# Minibinder design against the core-binding domain of tyrosine recombinase THA_404

Target, from Thermosipho africanus: MDKVIEMFSDYLAHVRRHSENTLKAYKKDVRKFLTYVGKQINNIERKDVEEFLKALSKGDITGESPRETTISRYISSLNSFFNYLE

Starting minibinder: HRRFLKRLFGSRRGFFEFLLSFAENFLAKRVEAAAGDEEAIAAILARRDEIMAKLRKDFEEQEEEAEEEEQ

Modelled complex:
Amino acid sequence: MDKVIEMFSDYLAHVRRHSENTLKAYKKDVRKFLTYVGKQINNIERKDVEEFLKALSKGDITGESPRETTISRYISSLNSFFNYLE
Amino acid sequence: HRRFLKRLFGSRRGFFEFLLSFAENFLAKRVEAAAGDEEAIAAILARRDEIMAKLRKDFEEQEEEAEEEEQ
Repeated sequence: MDKVIEMFSDYLAHVRRHSENTLKAYKKDVRKFLTYVGKQINNIERKDVEEFLKALSKGDITGESPRETTISRYISSLNSFFNYLE
Repeated sequence: HRRFLKRLFGSRRGFFEFLLSFAENFLAKRVEAAAGDEEAIAAILARRDEIMAKLRKDFEEQEEEAEEEEQ
């Protein structure tokens, strides 16, 4: 988990040239996702992504009902991460 | 030969449509919860448009990057 997150961070910084604040936010979001799913990358299924997003929308990931900006940020984080893995 | 998005979502476009659908469903529920509050509904719909525009822009950039890598 930590290795893949660090590689993703390097990709964000050097290929995408994202700001430090964006890097921190995306890393935190992806860490929450990977921790929730608890699987190796190769074993992640579509259902795992669906269940994570459902849990996020109910407030189970952040501890409270998320604001729309929180949902948008997690979507951007996952979009960036999965396209990096592709 | 990594094909993560193809395996889970059928394609990059399939993943994009999946994220759009989730965002639309989430925001539609917020609109329902705000029934009768026109100002709140307008703010939610504006946020929806911003989210959709960002997702569409990101998808287009990702498609351009993928095309460049194939050359």

The binder's three helices cover a mostly helical site. Helix 1 sits by target Ile44 and Phe82, while helix 2 follows a hydrophobic strip through target Val49, Leu53, Ile71 and Ile75. Helix 3 runs along a polar edge, from target Glu68 to Asn83 and Arg16.

All structures are modelled, and every statement about binding comes from a prediction, not a measurement. Each round mutates the working design, the best so far.

## Round 1

With F15I and I44K, the design is predicted to bind worse. Binder Ile15 keeps target Phe82 but loses Asn79, which the ring reached. Binder Lys44 gains a salt bridge to target Glu68, apparently too little to compensate.

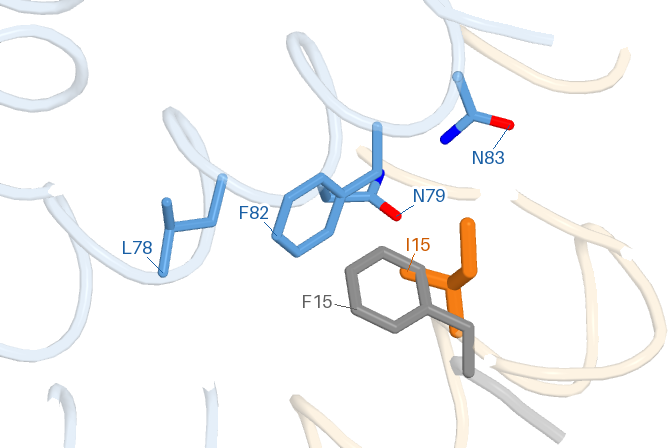
F15I near target Asn79 and Phe82, with the old side chain gray, the new one orange and target residues blue. These views use one predicted model apiece and draw its polar contacts as dashes; a bond that most other predictions lack is treated as absent in the text.

## Round 2

R30H with I51V gives a poorer predicted binder. Binder Arg30 hydrogen-bonds to target Ser65 and the Pro66 backbone and pairs with Glu68; the shorter, mostly neutral histidine does none of this. Binder Val51 also withdraws from target Ser72.

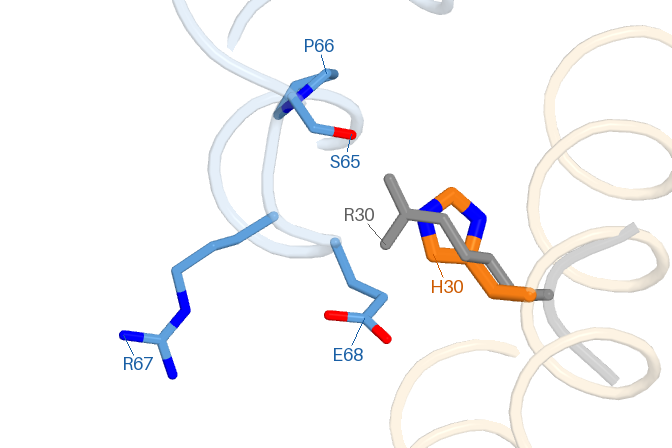
R30H beside target Ser65, Pro66 and Glu68.

## Round 3

F4L and F26L make a better predicted binder, and both enter the working design. Binder Leu4 keeps target Phe82 and Glu86 but gives up Ile41, Ile44 and Leu85. Binder Leu26 keeps target Ser57 and Ile71 but leaves Pro66 and Glu68. Leucine may fit more easily, though the thinner contacts do not explain the gain.

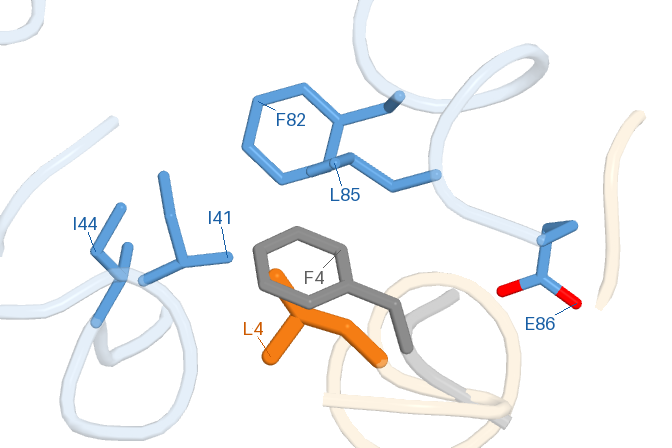
F4L among target Ile41, Ile44, Phe82 and Leu85.

## Round 4

The R30L, A43E variant is predicted to bind far worse. Binder Leu30 rests against target Glu68 but cannot supply arginine's charge or hydrogen bonds. Binder Glu43 has no lasting partner, although its charge may be unwelcome near that acidic patch.

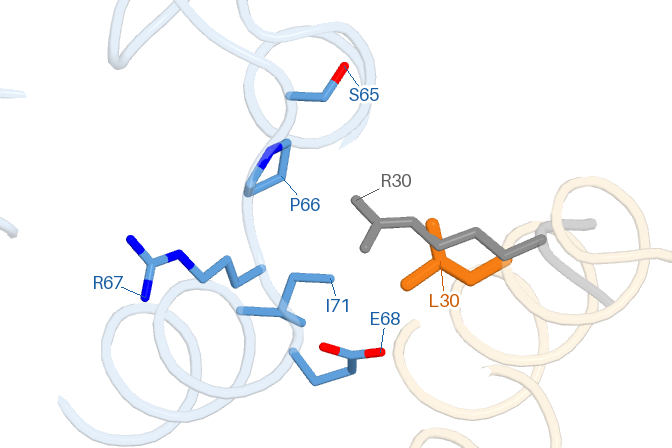
R30L with target Ser65, Pro66 and Glu68.

## Round 5

Pairing R30L with R47V yields a poorer predicted binder. Binder Leu30 touches target Glu68 and Ile71, and binder Val47 preserves the Glu68 contact of the arginine it replaces. The missing polar bonds at position 30 are the likelier cost.

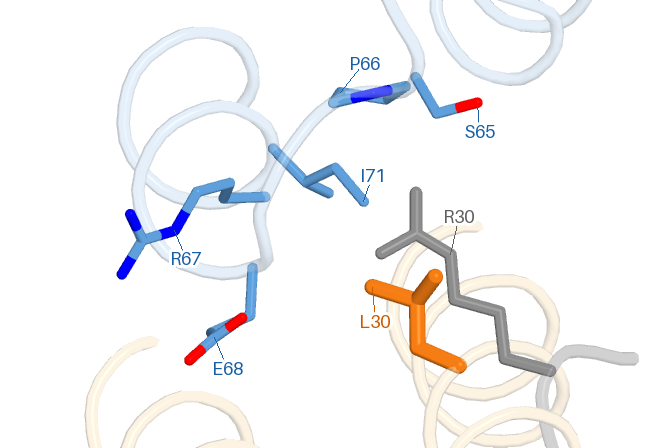
R30L next to target Glu68 and Ile71.

## Round 6

Together, R3G, L4I, I51L and Q62A produce a much poorer predicted binder. Binder Ala62 loses glutamine's hydrogen bonds to target Asn79 and Asn83, and glycine may loosen the approach to helix 1. Binder Ile4 adds target Leu85, while binder Leu51 trades target Glu68 for Ile75. No single cause can be separated out.

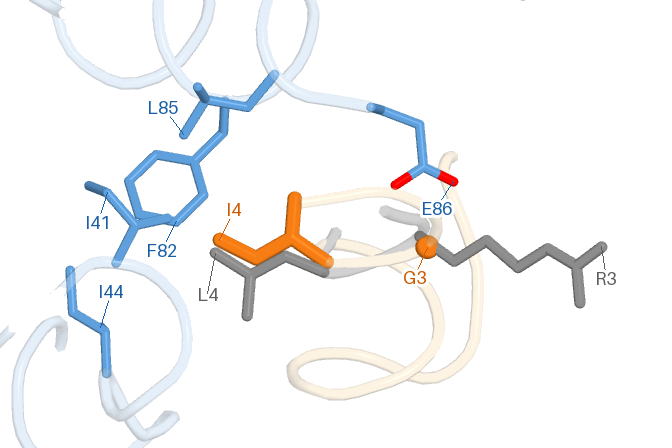
L4I and R3G near target Phe82, Leu85 and Glu86.

## Round 7

Carrying R30L and I51L, the design is predicted to bind much worse. Both leucines find hydrophobic partners, target Ile71 and Ile75 respectively. That packing seems a poor exchange for binder Arg30's bonds to target Ser65, Pro66 and Glu68.

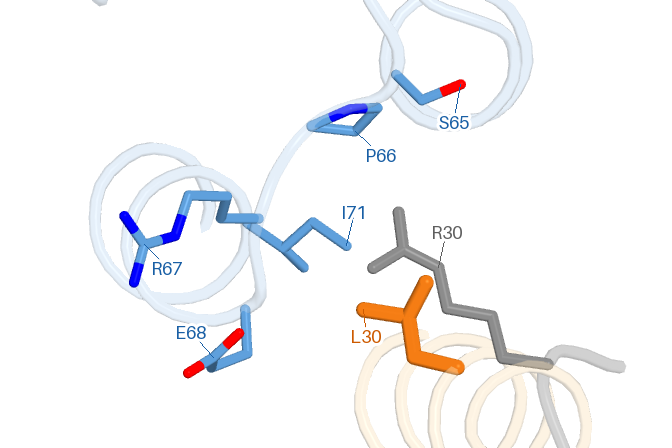
R30L facing target Ser65 through Glu68, with Ile71 alongside.

## Round 8

L8F plus Q62G is a poorer predicted binder. Binder Phe8 shifts from target Ile44 toward Arg46. Binder Gly62 forfeits the hydrogen bonds to target Asn79 and Asn83, and its flexibility may also weaken helix 3.

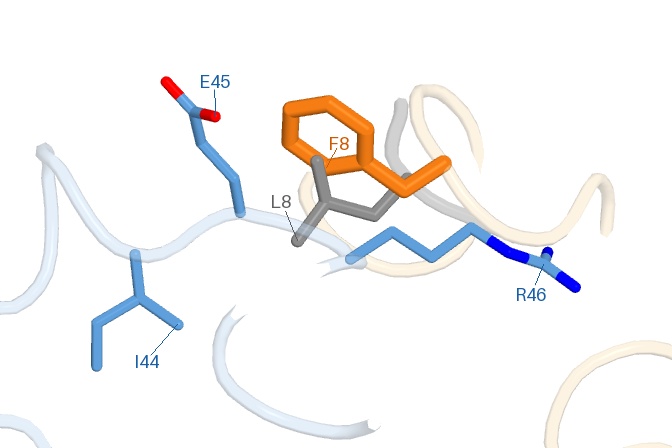
L8F against target Ile44, Glu45 and Arg46.

## Round 9

F15S and L19Y leave a far poorer predicted binder. Binder Phe15 lay against target Leu78, Asn79 and Phe82, whereas serine only grazes Asn79. Binder Tyr19 extends to target Leu53, but probably cannot replace that hydrophobic cover.

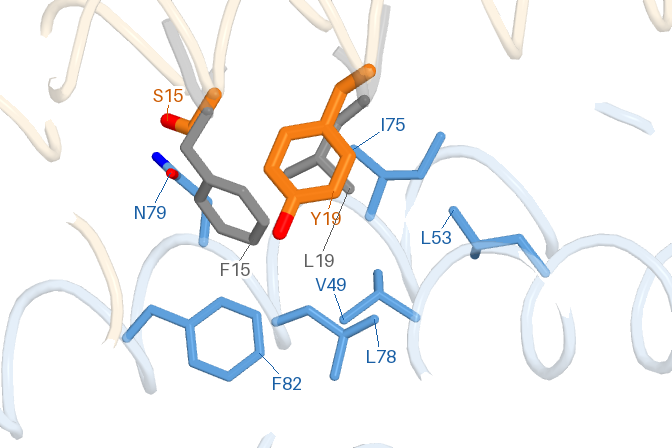
L19Y and F15S over target Leu53, Ile75, Asn79 and Phe82.

## Round 10

After L4S and L5R, the design is predicted to bind far worse. Both binder leucines touched target Phe82 and made backbone hydrogen bonds to Glu86. Their polar replacements lose these, and neighbouring contacts with target Ile41, Asn42 and Ile44 go too, suggesting that helix 1 is dislodged.

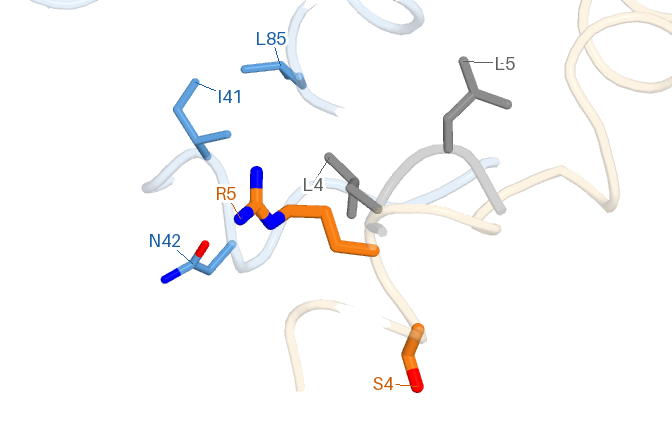
L5R and L4S near target Ile41, Asn42 and Leu85, with the old binder superimposed on the new pose.

## Round 11

With F16L, L27H, A40R and R47V, the design is predicted to bind better, and all four are carried forward. Binder Arg40 forms a salt bridge to target Glu68, which alanine could not offer. Binder His27 and Val47 stay against that glutamate, the valine adding target Thr69, while binder Leu16 has no stable partner. The new charge pair is a plausible contributor, but is not tested alone.

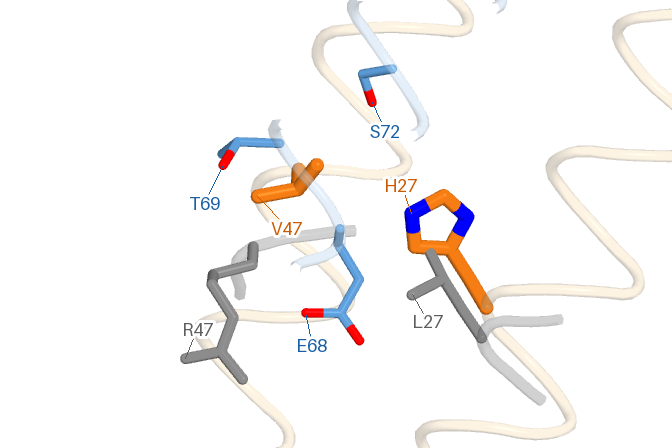
R47V and L27H around target Glu68, Thr69 and Ser72.

## Round 12

The combination L26A, L55A, D58L and E65A is predicted to bind much worse. The alanines strip away packing on target Ile71, Ile75 and Asn79, plus the salt bridge to target Arg16. Binder Leu58 picks up target Ser76, seemingly small recompense for losses across two helices.

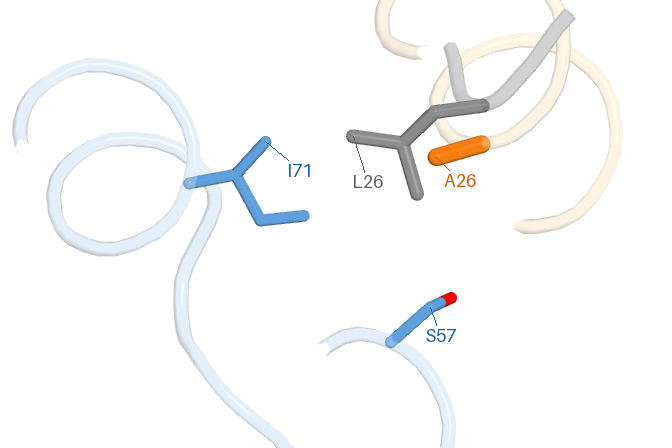
L26A opposite target Ser57 and Ile71.

## Round 13

K29R and R30L result in a poorer predicted binder. Binder position 29 has no regular contact before or after. Binder Leu30 loses the salt bridge to target Glu68 and the hydrogen bonds to the Ser57 and Pro66 backbones, so binder Arg40 does not appear to make Arg30 dispensable.

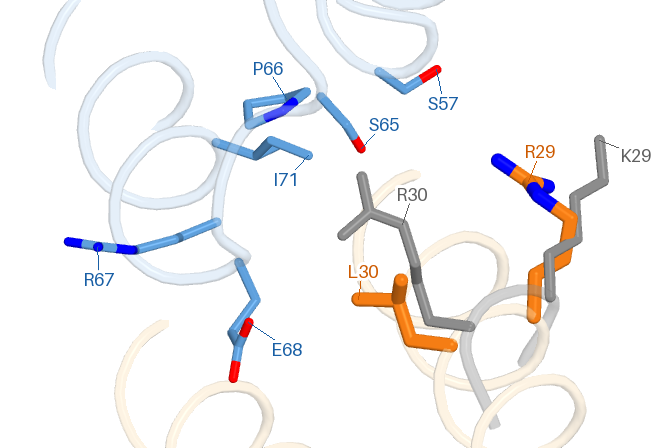
R30L and K29R near target Ser57, Pro66 and Glu68.

## Round 14

The F22M, I51L design is predicted to bind worse. Binder Phe22 spanned target Leu53, Ile71 and Ile75; methionine keeps Leu53 and meets Glu50 but leaves both isoleucines. Binder position 51 retains its partners, which points to the lost ring.

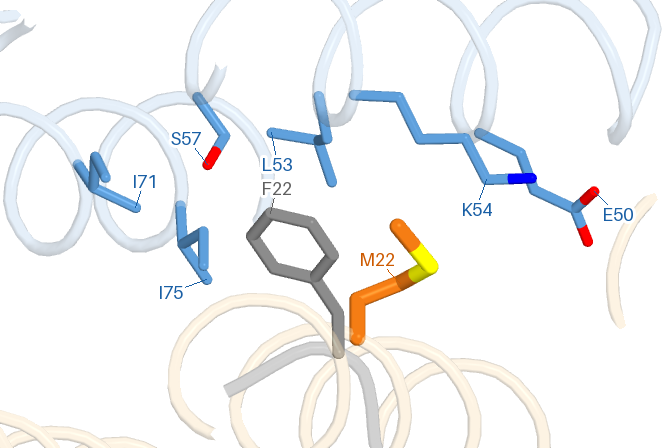
F22M among target Glu50, Leu53, Ile71 and Ile75.

## Round 15

F15M, L19Y, Q62S and E65Q add up to a far poorer predicted binder. Binder Gln65 cannot keep the salt bridge to target Arg16, though binder Met15 holds its partners and Ser62 still hydrogen-bonds to target Asn83. Binder Tyr19 again reaches target Leu53 and may crowd binder Phe22, which loses target Ile71.

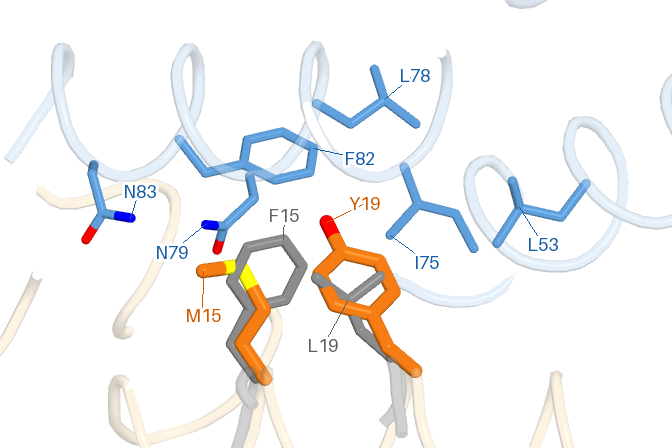
L19Y and F15M by target Leu53, Ile75, Asn79 and Phe82.

## Round 16

Given V47L and Q62N, the design is predicted to bind worse. Binder Asn62 preserves the hydrogen bond to target Asn83. Binder Leu47 keeps target Thr69, but it and binder His27 both leave target Glu68, which may account for the decline.

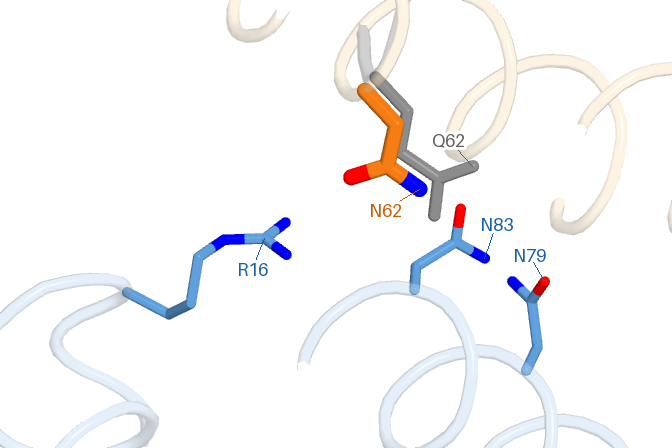
Q62N with target Arg16, Asn79 and Asn83.

## Round 17

L4A, L8A, F15M and D58A leave predicted binding about the same, and the working design stands. Binder Ala4 meets target Ile41, Phe82 and Leu85, and binder Ala8 forms a backbone hydrogen bond with target Arg46, as though helix 1 settles closer. Binder Met15 keeps target Asn79 and Phe82, while binder position 58 remains peripheral.

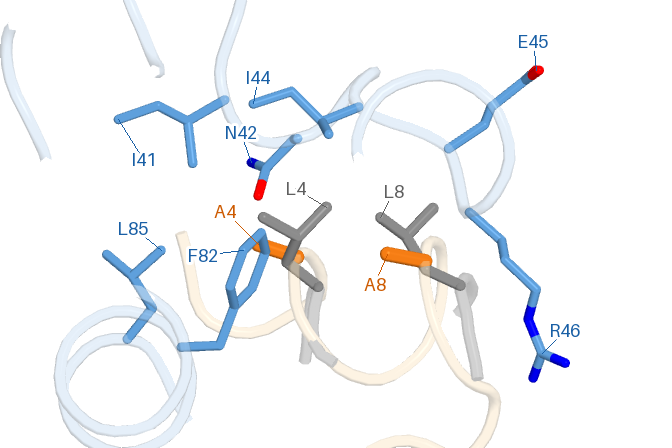
L4A and L8A near target Ile41, Glu45, Arg46 and Phe82.

## The resulting design

The best design comes from round 11. It carries F4L, F16L, F26L, L27H, A40R and R47V, has a confidently modelled interface, and is predicted to bind far better than the start.

Final sequence: HRRLLKRLFGSRRGFLEFLLSFAENLHAKRVEAAAGDEERIAAILAVRDEIMAKLRKDFEEQEEEAEEEEQ

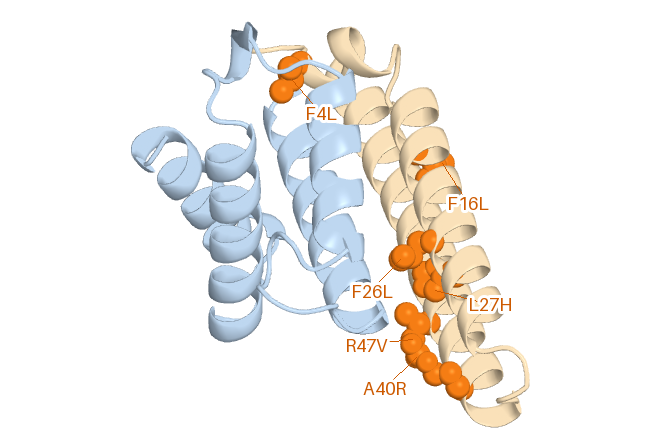
The final complex, with the target pale blue, the binder pale orange and side chains changed from the start as orange spheres.

## What this target wants

Mutations always come in groups here, so preferences at single positions are inferences. The predictions favor a hydrophobic core on binder helix 2: Phe22 across target Leu53, Ile71 and Ile75, Leu19 beside it, and a large nonpolar residue at 15 over target Phe82, where methionine can be tolerated. Binder Leu26, Ile51 and Leu55 flank this core. On helix 1 they favor nonpolar residues at 4, 5 and 8, though 4 and 8 need not be large.

At the edges they favor matched polar groups. Target Glu68 is best served by binder Arg30, which also bonds to nearby target backbone, together with binder Arg40, His27 and Val47. At the other end, binder Gln62 suits target Asn83, and binder Glu65 pairs with target Arg16.

The predictions disfavor designs that replace binder Arg30, put polar residues at 4 and 5 or at 15, place tyrosine at 19, or cut 26, 55 and 65 back to alanine. Added contacts alone are no guide, since many poorer predicted binders gain some.